# Shaping a minibinder for an EVE domain protein

The target is an EVE domain-containing protein from Pseudomonadota, or possibly one domain of it. Its binding site spans helices, strands and loops, mixing hydrophobic side chains with positively charged ones.

Target sequence: MSNSYSVVFKPSTWREFKAMPSKALGFRLTLETSLKNVEIGDVLICYLAERMTWCGVLKVSSKPYKSPEHIYAKKHGLPVIVEVEPICILDEEAEVPVKTKELWDSLERFRNADHRVNGWAVNVGLIRSLRKLSNKDAQVLQSFLLGASERL

Starting minibinder, 71 residues: MKTIEEYLEELKEIIKSLYEKGDGDEAAVLLAKEFKENFSKEDLEELKEKIKPFFEDEADYVNFISVLENL

The predicted pose of the binder on its target:
């Protein structure tokens, strides 16, 4: 019913997100068209560059809006804001590495990947934040992240 | 024998395709692996600097660099 998307953080934007009392994400203006299809109740699955980990599951709680005053706009150049409610936010020690073989073996996205290409690399080798996920892949990712959250 | 400029041009087109169509993930990874196999660390640093303008979002760039370094 709801759609699911992956979103890409760098360490500074992930730190900003975790410190924020009212959780929101910022996006560049060039993503406005892609964001038109994002609805309240949709799920965002957070990937963290550099550490190369899956780090959170969020539920969309607003339609996208421009807010040049928001800290994401002022500090990071990301003026299109989407408010979210966290389903889980993982501490570093609980983050799910992208190289977790059981995870990427379970994802439909990598079933037919060229043998020369690491499945983990294609999984998040996407250069584009807000990539739509199949319902099955979203369920796999959410299950792994919620499982990691519960094992703390 | 591909030059760095030829790699840059190919990667630019792949990244454009990723933004426009969502295609080219495997091609990007394979091209990056080929580059790492054939070029020095100094050349890799040059590639990293020269590809930054291909990305519309800094997080996308950081993600690509993270993948590249871990191939």
């Amino acid at each position: 019913m709801s759609n699911s998307y992956s979103v890409v953080f760098k360490p500074s934007t992930w730190r900003e997100f975790k410190a924020m009392p009212s959780k929101a994400l910022g996006f560049r203006l060039t993503l406005e068209t892609s964001l038109k299809n994002v609805e309240i109740g949709d799920v965002l699955i957070c990937y963290l560059a550099e550490r190369m980990t899956w780090c959170g599951v969020l539920k969309v709680s607003s339609k996208p809006y421009k807010s040049p005053e928001h800290i994401y706009a002022k500090k990071h150049g990301l003026p299109v804001i989407v408010e979210v409610e966290p389903i889980c936010i993982l501490d570093e020690e609980a983050e799910v590495p992208v190289k977790t073989k059981e995870l990427w073996d379970s994802l439909e996205r990598f079933r037919n990947a060229d043998h020369r290409v690491n499945g983990w690399a294609v999984n998040v080798g996407l250069i584009r934040s807000l990539r739509k996920l199949s319902n099955k892949d979203a369920q796999v990712l959410q299950s792994f992240l919620l499982g990691a959250s519960e094992r703390l | 024998m591909k030059t760095i400029e030829e790699y840059l041009e190919e990667l630019k087109e792949i990244i454009k395709s990723l933004y426009e169509k969502g295609d080219g993930d495997e091609a990007a990874v394979l091209l990056a692996k080929e580059f790492k196999e054939n070029f020095s660390k100094e050349d890799l640093e040059e590639l990293k600097e020269k590809i930054k303008p291909f990305f519309e979002d800094e997080a996308d760039y950081v993600n690509f660099i993270s993948v590249l370094e871990n191939l």

All structures and outcomes here are computed predictions, untested by experiment.

Initially, the binder's helix 1 rests on target Ile127 and Arg128. Helix 2 meets target Arg109, Arg131 and the loop around Val117, while helix 4 stretches from target Lys10 to Trp120. Each variant adds mutations to the running best binder, beginning with the starting design.

## Helix 4 and the surrounding scaffold

What is the binding outcome of glutamate in place of Gly22, methionine in place of Asn63 and valine in place of Leu71?

Result: Greatly impaired predicted binding. No reliable complex emerges. Originally, Gly22's backbone hydrogen-bonds to target Arg131, Asn63 bonds to target Tyr47 and Leu126, and Leu71 touches target Trp120. Methionine cannot reproduce asparagine's hydrogen bonding, but any of these mutations could be responsible.

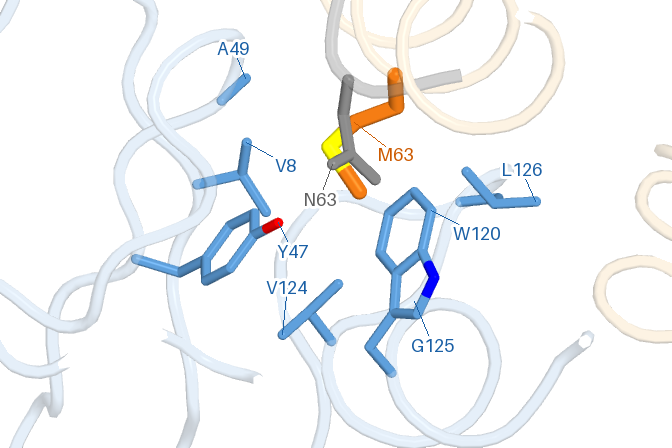
Methionine in place of Asn63 near target Tyr47 and Leu126, with the old side chain gray, the new orange and target residues blue. In every panel, a dashed line is a polar contact in that particular model; the text follows the consensus of the predictions, so the two can differ.

Where does a variant with phenylalanine in place of both Ile4 and Ala28, and lysine in place of Glu34, land?

Result: Far below the running best in predicted binding. None of the original residues steadily touches the target, so contacts cannot explain why the variant's placement becomes uncertain. The bulky rings may disturb the binder's own fold.

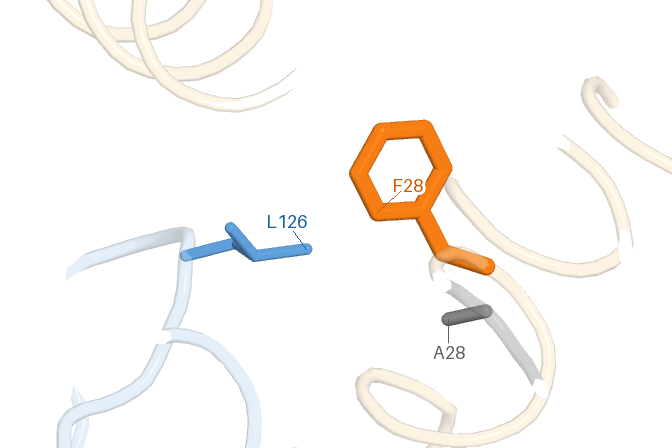
Phenylalanine in place of Ala28, with target Leu126.

How would you describe the impact of methionine in place of both Ala59 and Leu71, with aspartate in place of Asn70?

Result: Strongly negative, the prediction suggests. Beforehand, Ala59 sits against target Val8, and Asn70 and Leu71 against target Trp120. The new geometry is unresolved, though crowding at 59 or a charge beside tryptophan could be costly.

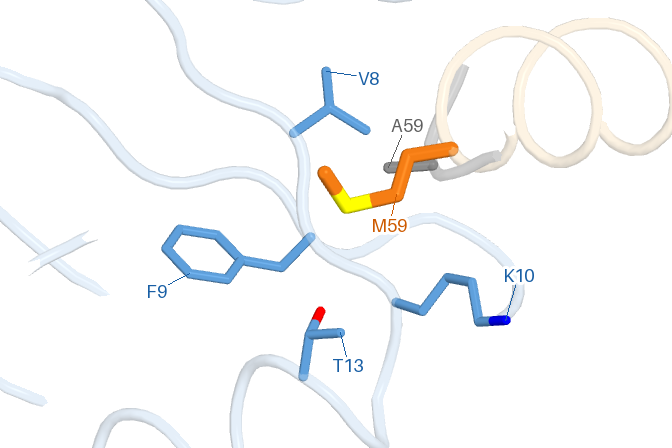
Methionine in place of Ala59, with target Val8, Phe9 and Lys10.

## Around target Ile127 and Arg116

Would binding suffer with phenylalanine in place of both Tyr19 and Leu30, and arginine in place of Val67?

Result: Yes, predicted binding suffers badly. Tyr19 normally leans on target Ile127, Leu30 on target Val117, and Val67 on target Trp120 and Ala121. The variant finds no convincing fit, perhaps because a long, charged arginine suits valine's hydrophobic spot poorly.

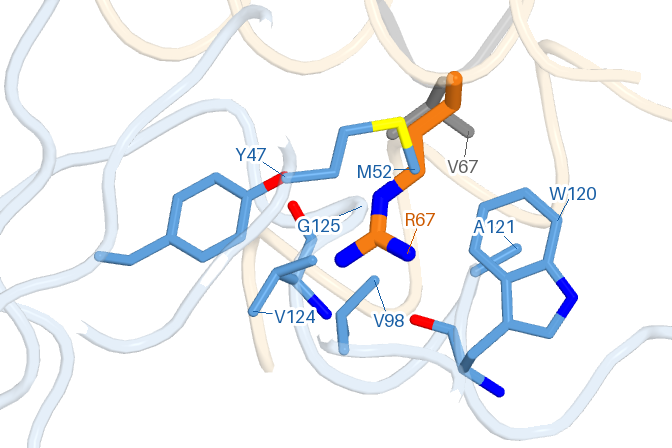
Arginine in place of Val67, overlaid on the earlier pose, with target Trp120 and Ala121.

How does binding fare with phenylalanine in place of Leu18, tryptophan in place of Lys33 and aspartate in place of Glu56?

Result: It is predicted to be much weaker. Originally, Leu18 touches target Ile127, Lys33 hydrogen-bonds to target Arg116's backbone, and Glu56's backbone bonds to target Arg28. The larger rings may not fit, but the new contacts cannot be trusted.

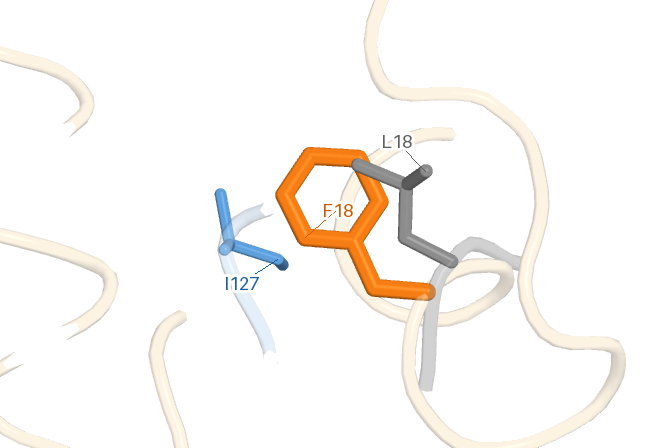
Phenylalanine in place of Leu18, overlaid on the earlier pose, with target Ile127.

## The face toward target Arg28 and Lys10

Where does glutamate in place of both Asp25 and Asp60, with serine in place of Asn63, put the design?

Result: Above the running best in predicted binding, so these mutations carry forward. Glu60 keeps aspartate's contacts with target Ile127, Arg128 and the Ser129 backbone, and adds a salt bridge to target Arg28, plausibly through its longer reach. Binder Glu56 also gains a bridge to that arginine.

Glu25 retains salt bridges to target Arg109 and Arg131 while its packing shifts from target Val122 to Gly125. Ser63 gives up asparagine's hydrogen bonds and only grazes the target. Each mutation's share of the gain is unknown.

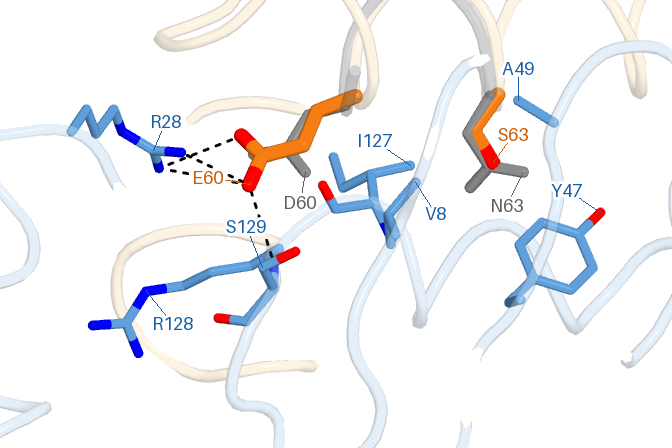
Glutamate in place of Asp60 and serine in place of Asn63, with target Arg28, Tyr47 and Ser129.

What is the impact of methionine in place of Gly22, tyrosine in place of Glu60 and phenylalanine in place of Asn70?

Result: Sharply negative for predicted binding. No dependable complex forms. Tyrosine lacks the charge that pairs with target Arg28, and the other mutations may disturb the backbone bond to target Arg131 and the packing against target Met52 and Trp120.

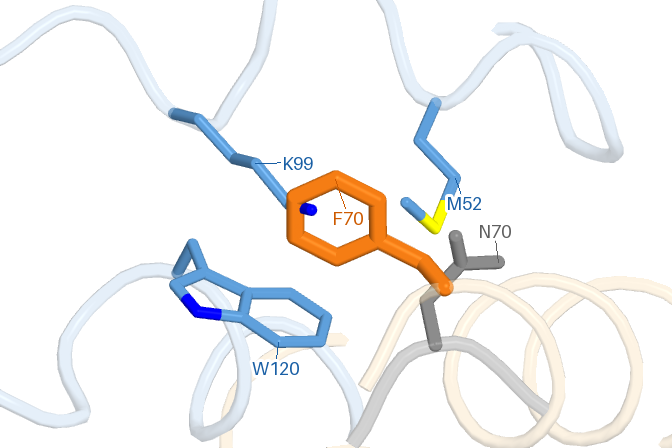
Phenylalanine in place of Asn70, overlaid on the earlier pose, with target Met52 and Trp120.

Would tyrosine in place of Asp57, leucine in place of Ser63 and valine in place of Asn70 hurt binding?

Result: Yes, severely, according to the model. The new arrangement is unclear. Tyrosine cannot keep Asp57's salt bridge to target Arg28, leucine may crowd target Tyr47, and branched valine may fit target Met52 and Trp120 less well than asparagine.

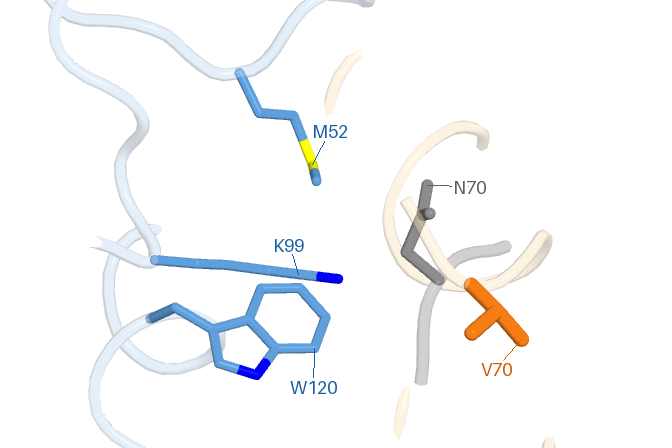
Valine in place of Asn70, overlaid on the earlier pose, with target Met52 and Trp120.

What outcome follows from aspartate in place of both Glu58 and Glu69, with isoleucine in place of Val62?

Result: Improved predicted binding, making this the running best. Asp58 preserves the salt bridge to target Lys10 and now nestles against it. Ile62 keeps valine's contacts with target Ala49 and Glu50 and also reaches that lysine. Since lysine has a hydrocarbon stem and a charged tip, a larger hydrophobic neighbour beside an acid may suit it well. Position 69 has no lasting contact before or after, and binder Glu25 loses its bridge to target Arg131.

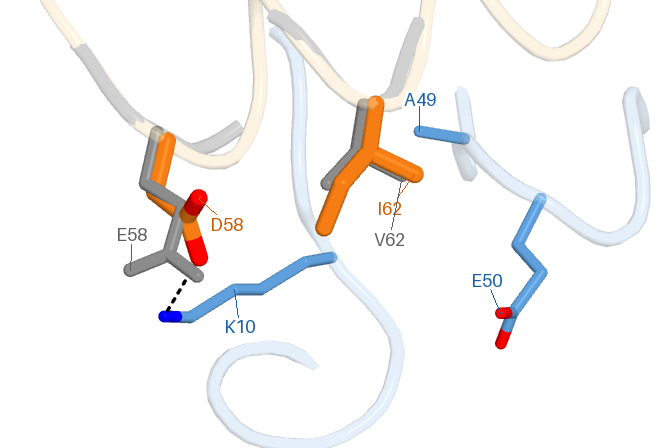
Isoleucine in place of Val62 and aspartate in place of Glu58, with target Lys10, Ala49 and Glu50.

## Helix 2 and the binder's loops

Where does a variant with lysine in place of both Glu13 and Asp23, and alanine in place of Lys33, land?

Result: Far below the running best in modelled binding. Ala33 loses the hydrogen bond to target Arg116's backbone, and binder Val29 leaves target Ala121. Positions 13 and 23 make no steady contact either way, though turning acids into lysines may weaken attraction to this basic site.

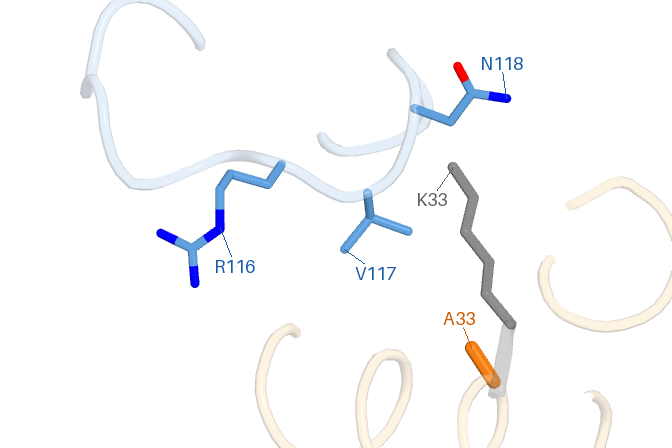
Alanine in place of Lys33, with target Arg116, Val117 and Asn118.

How would you describe the effect of tyrosine in place of Phe55, glutamine in place of Glu56 and arginine in place of Ala59?

Result: Negative, the prediction suggests. Tyr55 loses phenylalanine's contact with target Ile127, and Gln56 trades a salt bridge to target Arg28 for a hydrogen bond. Arg59 keeps alanine's packing, reaches target Leu78 and bonds to the backbones of target Val8 and Gly26. Binder Glu25 and Asp57 also regain salt bridges, yet these additions apparently fail to offset the costs.

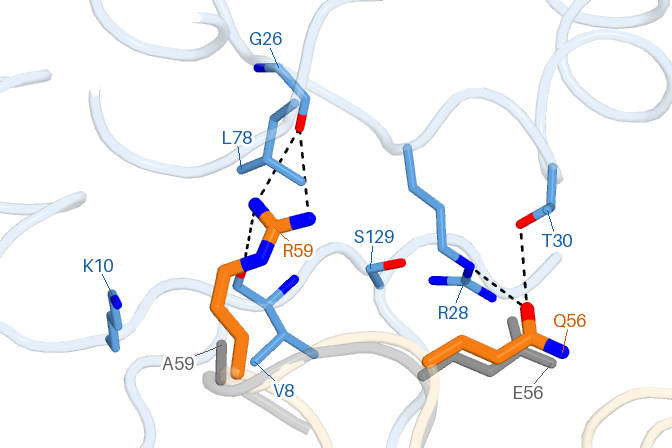
Arginine in place of Ala59 and glutamine in place of Glu56, with target Val8, Gly26, Arg28 and Leu78.

## Binder position 60 and its neighbours

Would binding suffer with lysine in place of Glu34, aspartate in place of Glu60 and valine in place of Ile62?

Result: Yes, a large loss is predicted. Asp60 no longer bridges to target Arg28, and Val62 loses target Lys10 and Glu50, suggesting that reach matters. Elsewhere, binder Val67 leaves target Val124 while binder Glu26 gains target Asn118. Position 34 stays off the interface, but its charge reversal could contribute.

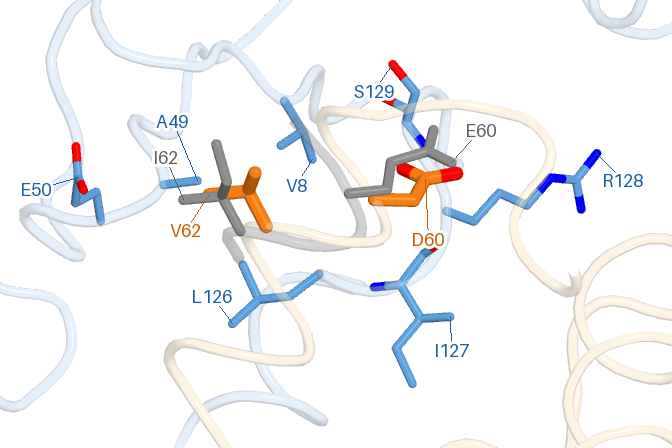
Aspartate in place of Glu60 and valine in place of Ile62, with target Ala49, Ile127 and Ser129.

How does binding fare with methionine in place of Leu18, lysine in place of Leu30 and isoleucine in place of Glu60?

Result: It is heavily impaired in the model. Met18 still touches target Ile127, but Lys30 abandons target Arg116 and Val117, possibly repelled by the arginine. Ile60 keeps packing against target Ile127 and Arg128 but forfeits glutamate's salt bridge and hydrogen bond, so packing alone may be insufficient there.

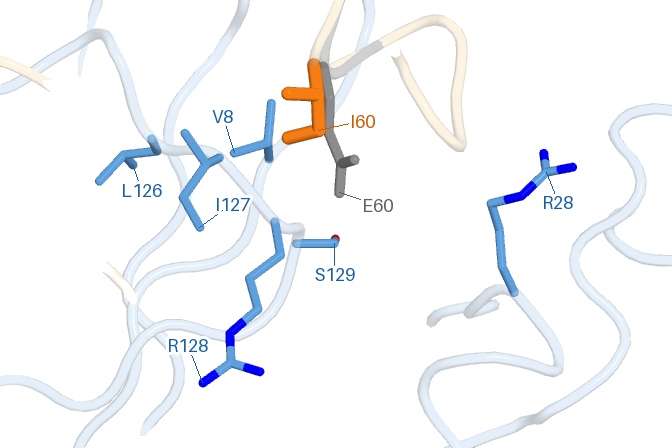
Isoleucine in place of Glu60, with target Arg28, Ile127 and Ser129.

Where do isoleucine in place of Glu25, leucine in place of Glu60 and glutamate in place of Ile62 leave the design?

Result: Far below the running best in predicted binding. Its placement is uncertain. The acids pairing with target Arg109 and Arg28 are gone, and Glu62 may be repelled by target Glu50, which isoleucine touches.

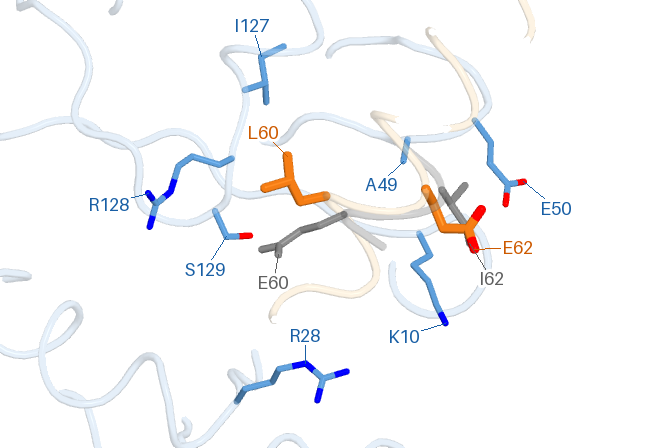
Leucine in place of Glu60 and glutamate in place of Ile62, with target Lys10, Arg28 and Glu50.

What is the impact of tyrosine in place of Glu25, with isoleucine in place of both Glu60 and Phe64?

Result: Strongly negative for computed binding. No credible complex appears. Again the partners of target Arg109 and Arg28 are removed, and isoleucine may cover target Val124 and Ile127 less fully than Phe64's ring.

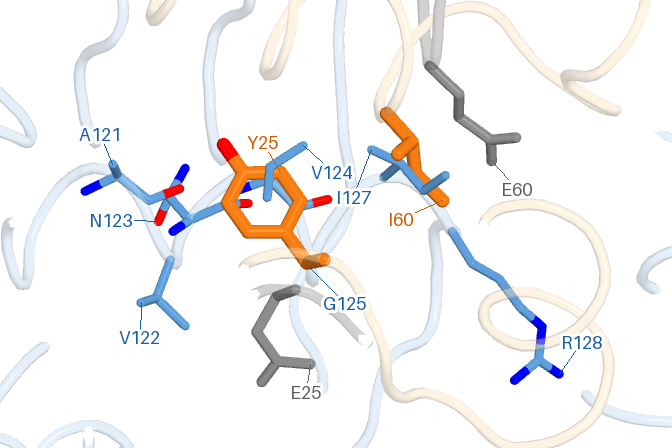
Isoleucine in place of Glu60 and tyrosine in place of Glu25, overlaid on the earlier pose, with target Val122, Ile127 and Arg128.

Would asparagine in place of Glu60, tyrosine in place of Ile62 and isoleucine in place of Phe64 harm binding?

Result: Yes, predicted binding falls steeply. The structure is too uncertain to interpret, but neutral asparagine cannot form a salt bridge with target Arg28, tyrosine may crowd target Ala49, and target Val124 and Ile127 lose an aromatic partner.

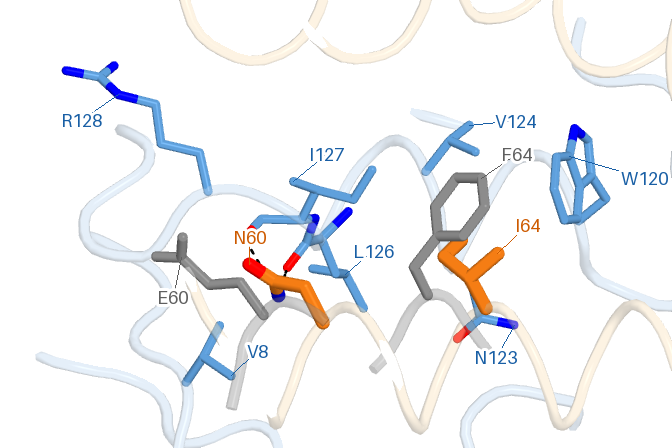
Asparagine in place of Glu60 and isoleucine in place of Phe64, with target Val124, Ile127 and Arg128.

What outcome follows from proline in place of Glu25, threonine in place of Phe55 and leucine in place of Ala59?

Result: Much poorer predicted binding. The variant cannot be placed reliably. Proline removes the charge facing target Arg109 and may distort helix 2. Threonine offers target Ile127 less hydrophobic surface, and leucine may sit awkwardly against target Val8, although the larger arginine finds room there.

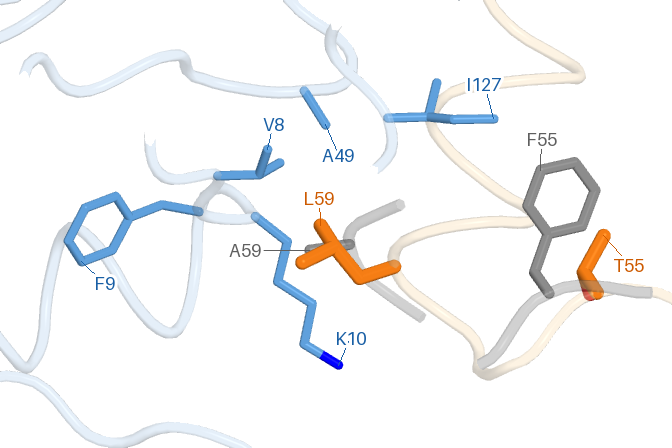
Leucine in place of Ala59 and threonine in place of Phe55, with target Val8, Lys10 and Ile127.

## The whole interface

The best design overall carries Glu25, Asp58, Glu60, Ile62, Ser63 and Asp69, and is predicted to bind far better than the start.

Final sequence: MKTIEEYLEELKEIIKSLYEKGDGEEAAVLLAKEFKENFSKEDLEELKEKIKPFFEDDAEYISFISVLDNL

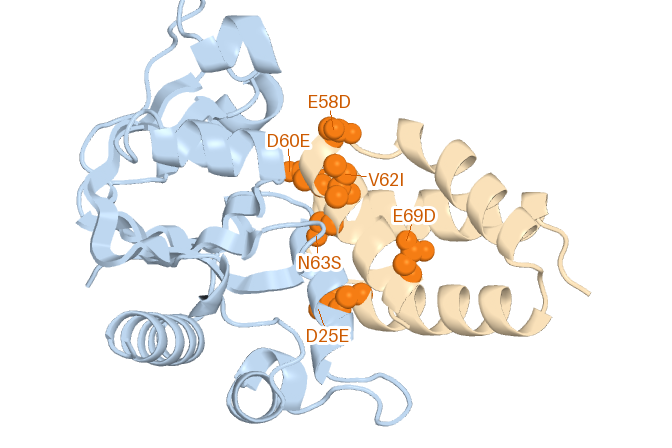
The final complex, with the target pale blue, the binder pale orange and side chains that differ from the start as orange spheres.

Because every variant combines mutations, single-position preferences remain inferences. The predictions favor acids that reach the target's basic residues: binder Glu25 for target Arg109, binder Glu56 and Glu60 for target Arg28, and binder Asp58 for target Lys10. A salt bridge to target Arg131 appears dispensable.

They also favor hydrophobic cover, with binder Leu18, Tyr19, Phe55 and Phe64 around target Ile127, binder Val29 and Leu30 on target Val117, binder Ala59 and Ile62 beside target Lys10, and binder Val67 against target Ala121. Binder Gly22, Lys33 and Asn70 look worth keeping, and a small serine suffices at 63.

The predictions discourage neutralising the interface acids, putting charges at hydrophobic contacts, swapping outlying acids for lysine and introducing bulky rings. The most repeated signal concerns binder position 60, where every variant that gives up glutamate is predicted to bind far worse.